# A nanobody against a Frankiaceae MerR family regulator

The starting design is a 115-residue nanobody modelled against a helical surface of a MerR family transcriptional regulator from Frankiaceae. Structures and binding effects alike are computational predictions, with no experimental measurements behind them.

Target sequence: MSTIRRDESHPGLIRRNALQIGEVAERVGLSLRTVRYYEEAGLLVPTGRTPGGFRLYDDDAVDRLLLIKKMKPLGFTLEEMRSLLTVRDELADPGLTAQRRVELRERLRTWAVLAEQKLAALREQAGVAEDFVVGLHGDVERSRAGSDDPHGQPGQSAQQGRPSQVDDQQAQ

Starting nanobody: EVQLVESGGGLVQAGESLRLSCAASGSTSDIVIMGWYRQPPGKQREGVAAILSNGGTEYAESVKGRFAISKANAKNTVYLQMNSLRPEDTAVYYCKVANVFGGYWGQGTQVTVSS

Here is the predicted structure of the unmutated complex.
């Protein structure tokens, strides 16, 4: 955090959070290469520069990257991510008309539908992966029974309970 | 881009039925909502029915139970079955489809319900 709060001796001046790209990357838990990629794609815009010419970013940039980080596991394209960020930027405009707000709400609805569709696809993939893991555990149990003697393995339970359809690791 | 062609409008008597069709062509793979709007004479355009890519449907209160929206995914076509038509259903009906980048409108088809 390189920017301090508003200076009390100059009430009405707002000091920006002035973070360099490495500080931004550390803050959001992304690699520097990843943050630079999003900046080059236009999803992250510097708010200023140091006297030495290094780009500076603020808390809005951190918030944008955290949102992008949530979208990445769902497989959105850069164009789709840009569309959502644009809608959110416009909704924050204090000059927004009531007509435009209705239009932007419609755009957000398409986003919600698309996001649910991608989430459903991710859950289906997780189910397939879970079936594979269950099968692998069964293979392990059979190899133990077979490696000793096909007739000599009494009483071992081969399986845990059925796999859950819900997995807390939904992110990619 | 996306081009929409509506058909099935016309003049009918109160109590009768019509089925509207809207065929979408062009870059249709990213469409997530398809629906119907209408503009009654001298009034604002209003939503009638929508079908979402997940199969969910939505209806205006004034048409619930009388209208049914459906789609044929293989043909990129959305249908509006309009039953028990009333004179107040008279309007130009517009197909609309939308993705996360915006929406596309058809040119409209006239539905006139005489008493």
């Amino acid at each position: 955090m390189s920017t301090i709060r508003r200076d009390e001796s100059h009430p009405g001046l707002i000091r920006r959070n002035a973070l360099q790209i490495g500080e931004v990357a550390e803050r959001v838990g992304l690699s520097l290469r990843t943050v630079r990629y999003y900046e080059e794609a236009g999803l992250l815009v510097p708010t200023g520069r140091t006297p030495g010419g290094f780009r500076l970013y603020d808390d809005d940039a951190v918030d944008r990257l955290l949102l992008i980080k949530k979208m990445k596991p769902l497989g959105f394209t850069l164009e789709e991510m840009r569309s959502l960020l644009t809608v959110r930027d416009e909704l924050a405009d204090p000059g927004l008309t009531a007509q435009r707000r209705v239009e932007l709400r419609e755009r957000l609805r398409t986003w919600a539908v698309l996001a649910e569709q991608k989430l459903a696809a991710l859950r289906e993939q997780a189910g397939v992966a879970e079936d594979f893991v269950v099968g692998l555990h069964g293979d392990v149990e059979r190899s133990r029974a077979g490696s000793d003697d096909p007739h000599g393995q009494p009483g071992q339970s081969a399986q845990q309970g059925r796999p859950s359809q819900v997995d807390d690791q939904q992110a990619q | 881009e996306v081009q929409l062609v509506e058909s099935g409008g016309g003049l009918v008597q109160a109590g009768e039925s019509l089925r509207l069709s809207c065929a979408a062509s062009g870059s249709t793979s990213d469409i997530v909502i398809m629906g119907w709007y209408r503009q009654p004479p001298g009034k604002q355009r209003e939503g009638v029915a929508a079908i979402l890519s997940n199969g969910g449907t939505e209806y205006a209160e004034s048409v619930k139970g009388r209208f049914a929206i459906s789609k044929a995914n293989a043909k990129n076509t959305v249908y509006l079955q309009m039953n028990s038509l009333r004179p107040e259903d008279t309007a130009v009906y517009y197909c609309k489809v939308a993705n996360v980048f915006g929406g596309y409108w058809g040119q409209g088809t006239q539905v006139t319900v005489s008493s």

Numbering is sequential along each chain, without an antibody scheme. In CDR1, V32 rests on target T110, V113 and L114, and I33 on target R109, T110 and V113. In CDR2, L52 meets target V113, S53 hydrogen-bonds to target Q117, and E58 forms a salt bridge with target R109.

In CDR3, N99 makes a backbone hydrogen bond to target T110. V100 nestles against target T110, W111 and L114, with backbone hydrogen bonds to target S83 and R107. F101 lies across target E79, E80 and S83.

Each candidate is compared with its parent, the best design so far.

## I to D at position 33

For this variant, predicted affinity declines sharply. The model cannot place it reliably. Isoleucine covered target R109, T110 and V113, and burying a carboxylate there is probably costly, even beside an arginine.

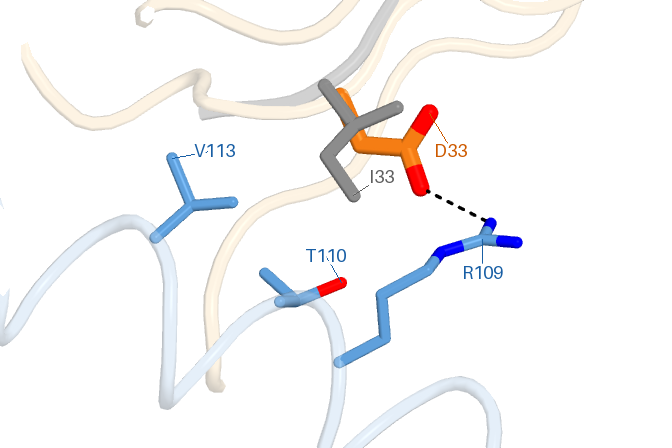
I to D at position 33 beside target R109, T110 and V113, with the old side chain gray, the new one orange and the target blue. These views use one predicted model apiece and draw its polar contacts as dashes; a bond that most other predictions lack is treated as absent in the text.

## L to Q at position 52

The binder bearing this replacement is predicted to engage the target about as tightly as the parent. Glutamine keeps leucine's contact with target V113, although binder N99 loses its backbone hydrogen bond. The position seems to tolerate a polar side chain of similar size.

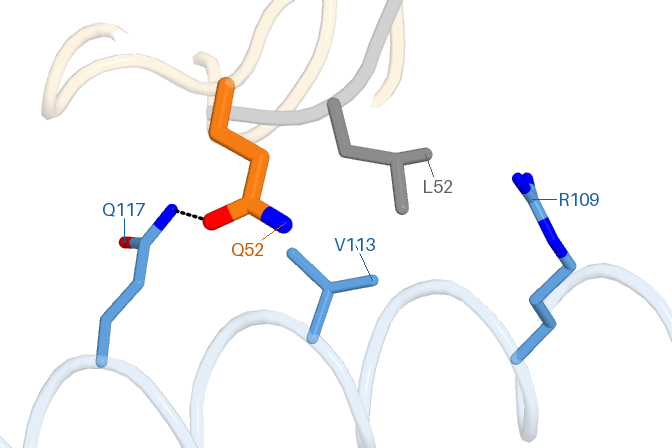
L to Q at position 52, with target R109, V113 and Q117.

## F to L at position 101

With leucine here, the modelled grip is worse. It reaches target E79 but gives up E80 and S83, and binder V100 picking up target E80 does not compensate. A flat ring probably covers this polar surface better.

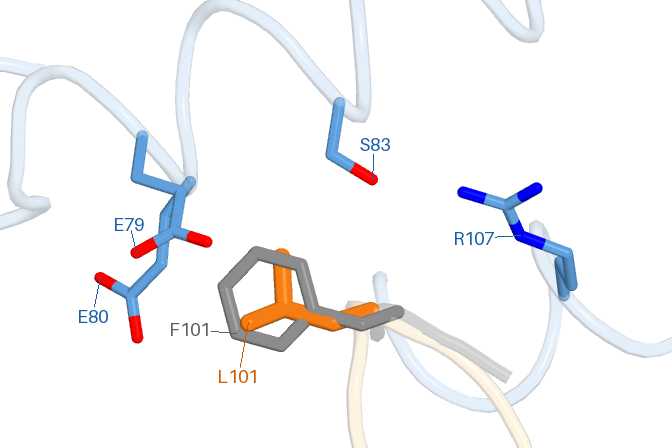
F to L at position 101, with target E79, E80, S83 and R107.

## I to A at position 33

The computed effect on binding is negative. Alanine only grazes target T110, and binder V32 loses target V113 and L114. CDR2 gains contacts with target R109 and a hydrogen bond to target E116, but these apparently cannot replace isoleucine's nonpolar bulk.

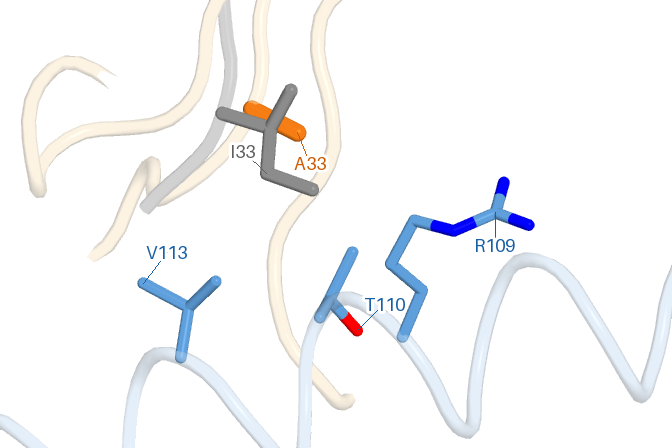
I to A at position 33, with target R109, T110 and V113.

## V to Y at position 32 and V to Q at position 100

In short, the prediction is much worse. No dependable binding mode emerges. Both valines sat against target T110 and L114, where a large ring could crowd the fit and an amide could lack partners. This candidate cannot separate the two effects.

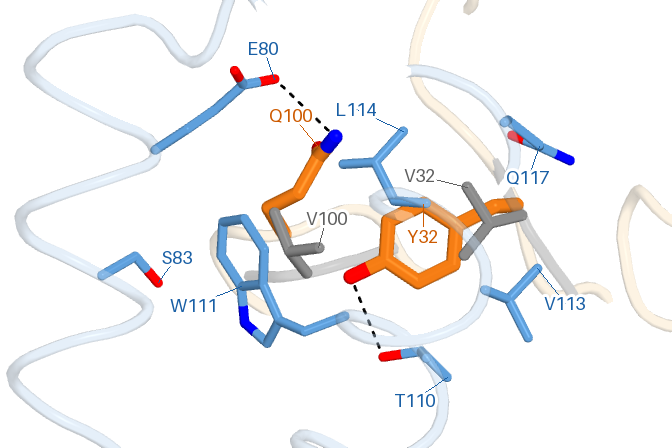
V to Y at position 32 and V to Q at position 100, with target residues including T110, W111 and L114.

## V to S at position 32

For the serine variant, computed affinity falls. Serine keeps target T110 and V113 and hydrogen-bonds to the T110 backbone, but loses L114. Valine's nonpolar coverage seems worth more than the new bond.

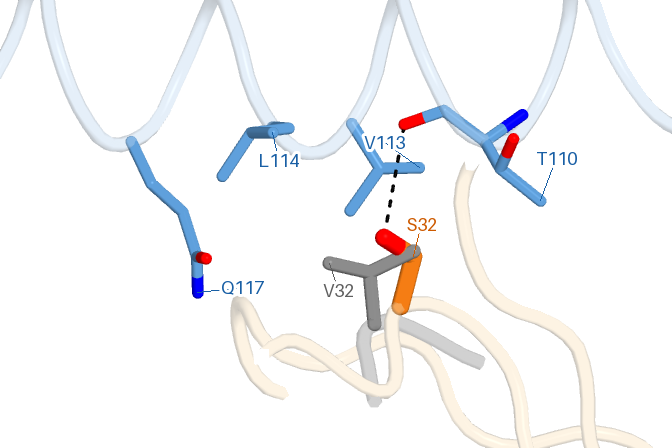
V to S at position 32, with target T110, V113, L114 and Q117.

## F to M at position 101

This binder is expected to hold the target less tightly than the parent. Methionine retains target E79 and S83 but misses E80. Like leucine, it is hydrophobic without offering the ring's broad face.

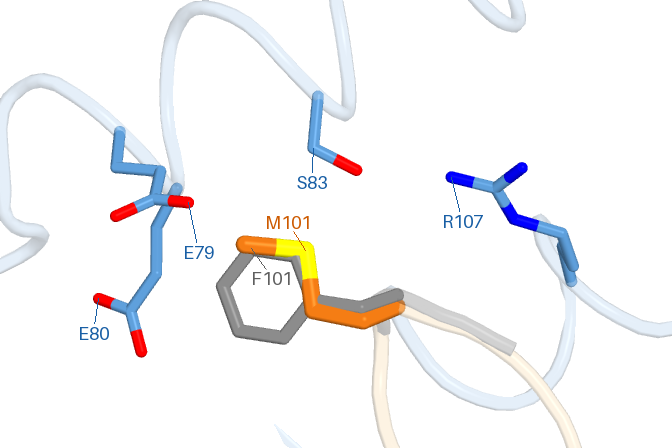
F to M at position 101, with target E79, E80, S83 and R107.

## E to I at position 58

With isoleucine here, the predicted grip is about the same. The salt bridge to target R109 goes, as do binder I33's contact with that arginine and binder N99's backbone hydrogen bond. Binder N54 gains target Q117. The bridge appears dispensable, as exposed ion pairs often are.

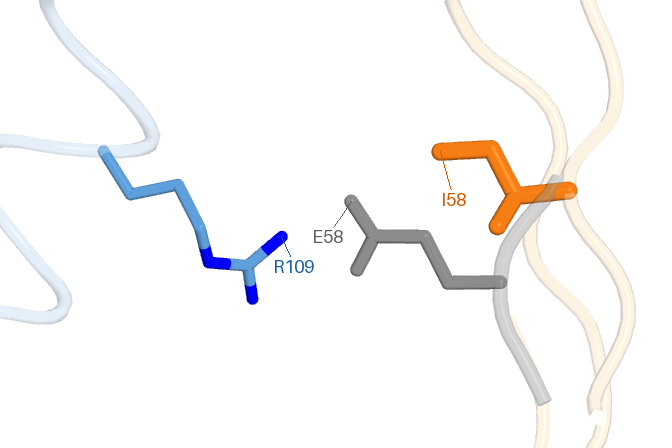
E to I at position 58, with target R109.

## E to D at position 58

The modelled effect on binding is neutral. The shorter acid still pairs with target R109, whose long, flexible side chain can presumably adjust.

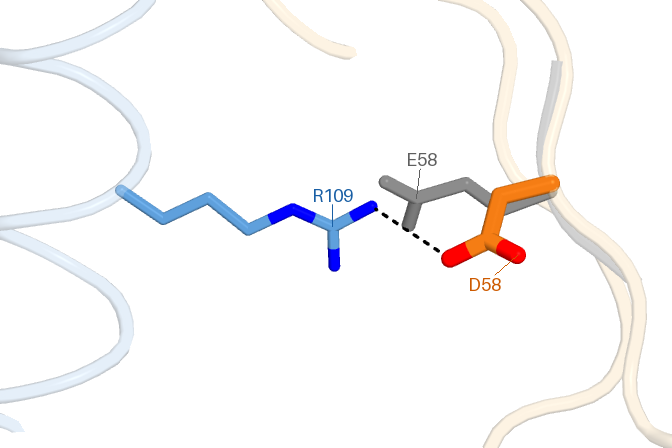
E to D at position 58, with target R109.

## A to D at position 98

In a word, the prediction is better, and this candidate becomes the parent. Aspartate, like alanine, only brushes target T110. Elsewhere, binder I33 and E58 lose target R109, and binder N99 loses its backbone hydrogen bond. The contacts do not explain the gain.

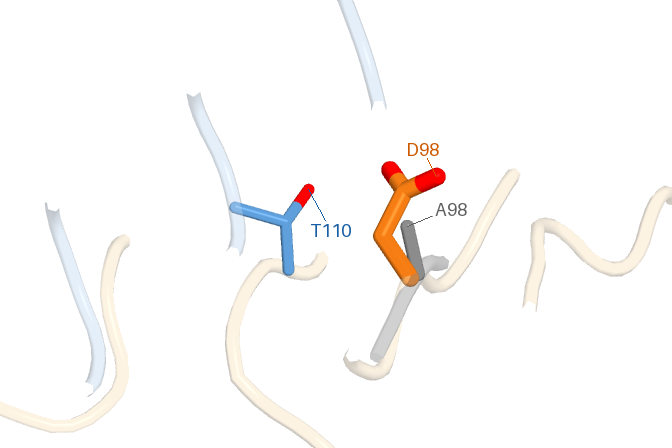
A to D at position 98, with target T110.

## N to T at position 99 and G to S at position 103

For this double variant, predicted affinity improves, and both replacements carry forward. Threonine skims target R107 and T110 as asparagine did, while neither glycine nor serine makes lasting target contact. Binder D98 settles onto target T110 as binder I33 leaves it, and the E58 salt bridge returns. A change in CDR3's shape is plausible, but neither replacement can be credited alone.

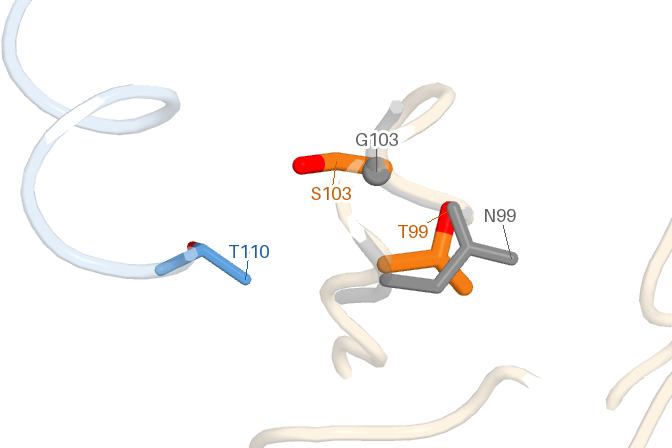
N to T at position 99 and G to S at position 103, with target T110.

## F to L at position 101, with the revised CDR3

The binder bearing leucine is predicted to engage less tightly than its parent. This time leucine reaches target E79 and E80 but misses S83, and binder V100 again picks up target E80. The ring's wider coverage appears to matter in this loop too.

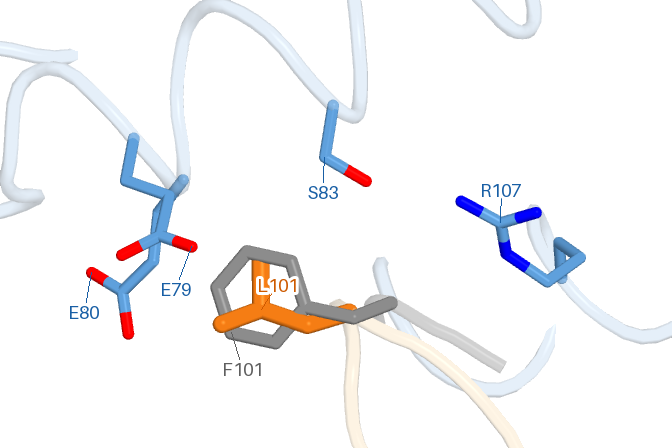
F to L at position 101 in the revised CDR3, with target E79, E80, S83 and R107.

## V to S at position 32 and I to V at position 33

With this pair, the modelled grip is far worse, and the binder's placement becomes uncertain. Both replacements trim nonpolar side chains that met target V113. Serine alone was unfavorable in an earlier parent, but valine at 33 is not tested alone, so its share is unknown.

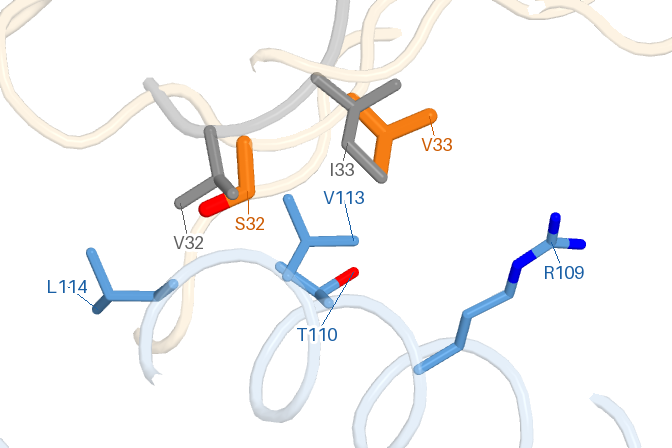
V to S at position 32 and I to V at position 33, with target R109, T110, V113 and L114.

## S to I at position 53

The predicted effect on binding is positive, and this candidate becomes the parent. Serine's hydrogen bond to target Q117 gives way to close nonpolar contact with the same residue. Water competes for exposed hydrogen bonds, so covering the glutamine's carbon chain may be worth more.

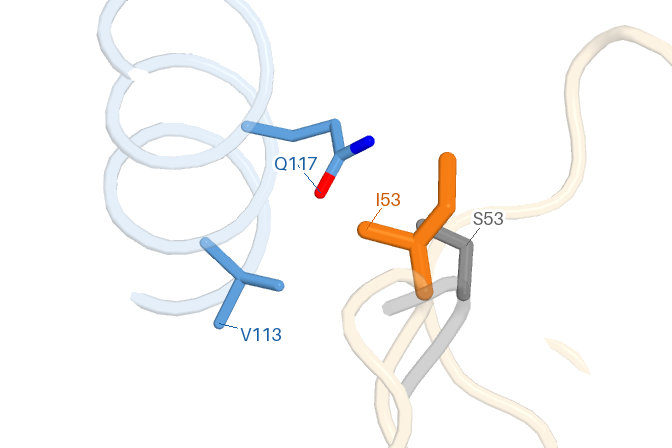
S to I at position 53, with target V113 and Q117.

## I to L at position 31

In a word, the computed outcome is neutral, and the parent stays. Neither side chain at this CDR1 position keeps contact with the target. Binder D30 comes close to the like-charged target E80, without an evident net penalty.

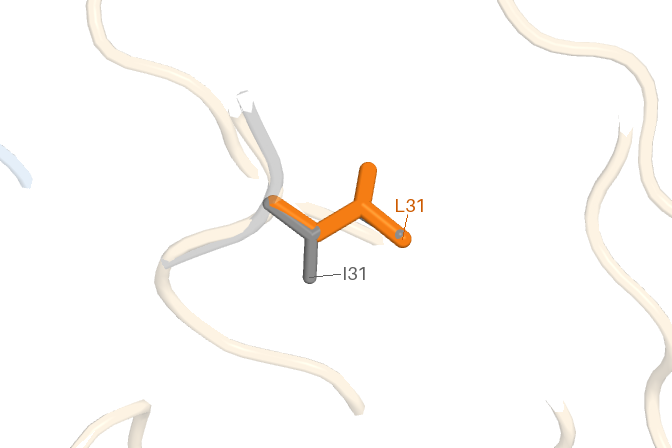
I to L at position 31, with no target residue close enough to draw.

## V to F at position 32

For the phenylalanine variant, predicted affinity drops steeply. The model finds no convincing placement. Valine's niche against target T110, V113 and L114 is probably too small for a ring, which also fits the tyrosine-containing candidate.

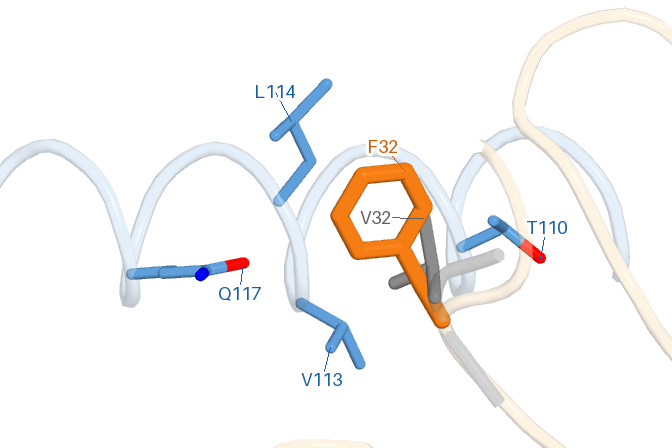
V to F at position 32, with target T110, V113, L114 and Q117.

## The final design

The best design carries S to I at position 53, A to D at position 98, N to T at position 99 and G to S at position 103. It is predicted to bind far better than the start, with a confidently modelled interface that also includes a salt bridge from binder K96 to target E106.

Final nanobody: EVQLVESGGGLVQAGESLRLSCAASGSTSDIVIMGWYRQPPGKQREGVAAILINGGTEYAESVKGRFAISKANAKNTVYLQMNSLRPEDTAVYYCKVDTVFGSYWGQGTQVTVSS

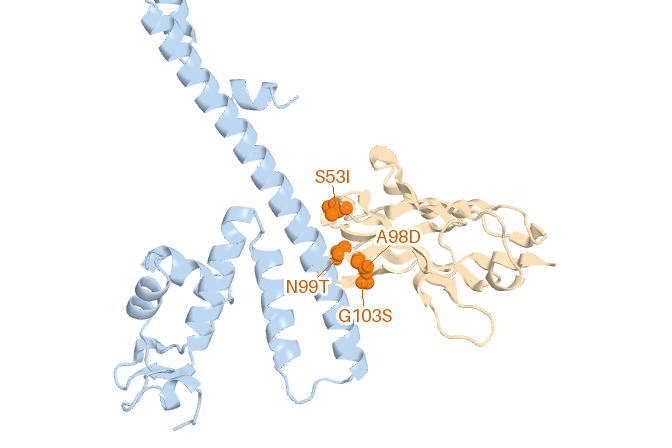
The final complex, with the target pale blue, the binder pale orange and side chains that differ from the start as orange spheres.

## What the target wants

The predictions favor compact, branched nonpolar side chains against target T110, W111, V113 and L114, supplied by binder V32, I33 and V100. Evidence for V100 rests mostly on its contacts, since it is never replaced alone. Phenylalanine at binder position 101 best covers target E79, E80 and S83, and isoleucine at 53 suits target Q117.

In CDR3, the predictions also favor D98 and the pairing of T99 with S103, for reasons the contacts leave unclear. Binder positions 31, 52 and 58 tolerate the replacements tried, and the salt bridge to target R109 looks optional.

On the binder, they argue against an aromatic ring or serine at 32, aspartate or alanine at 33, and leucine or methionine in place of the ring at 101.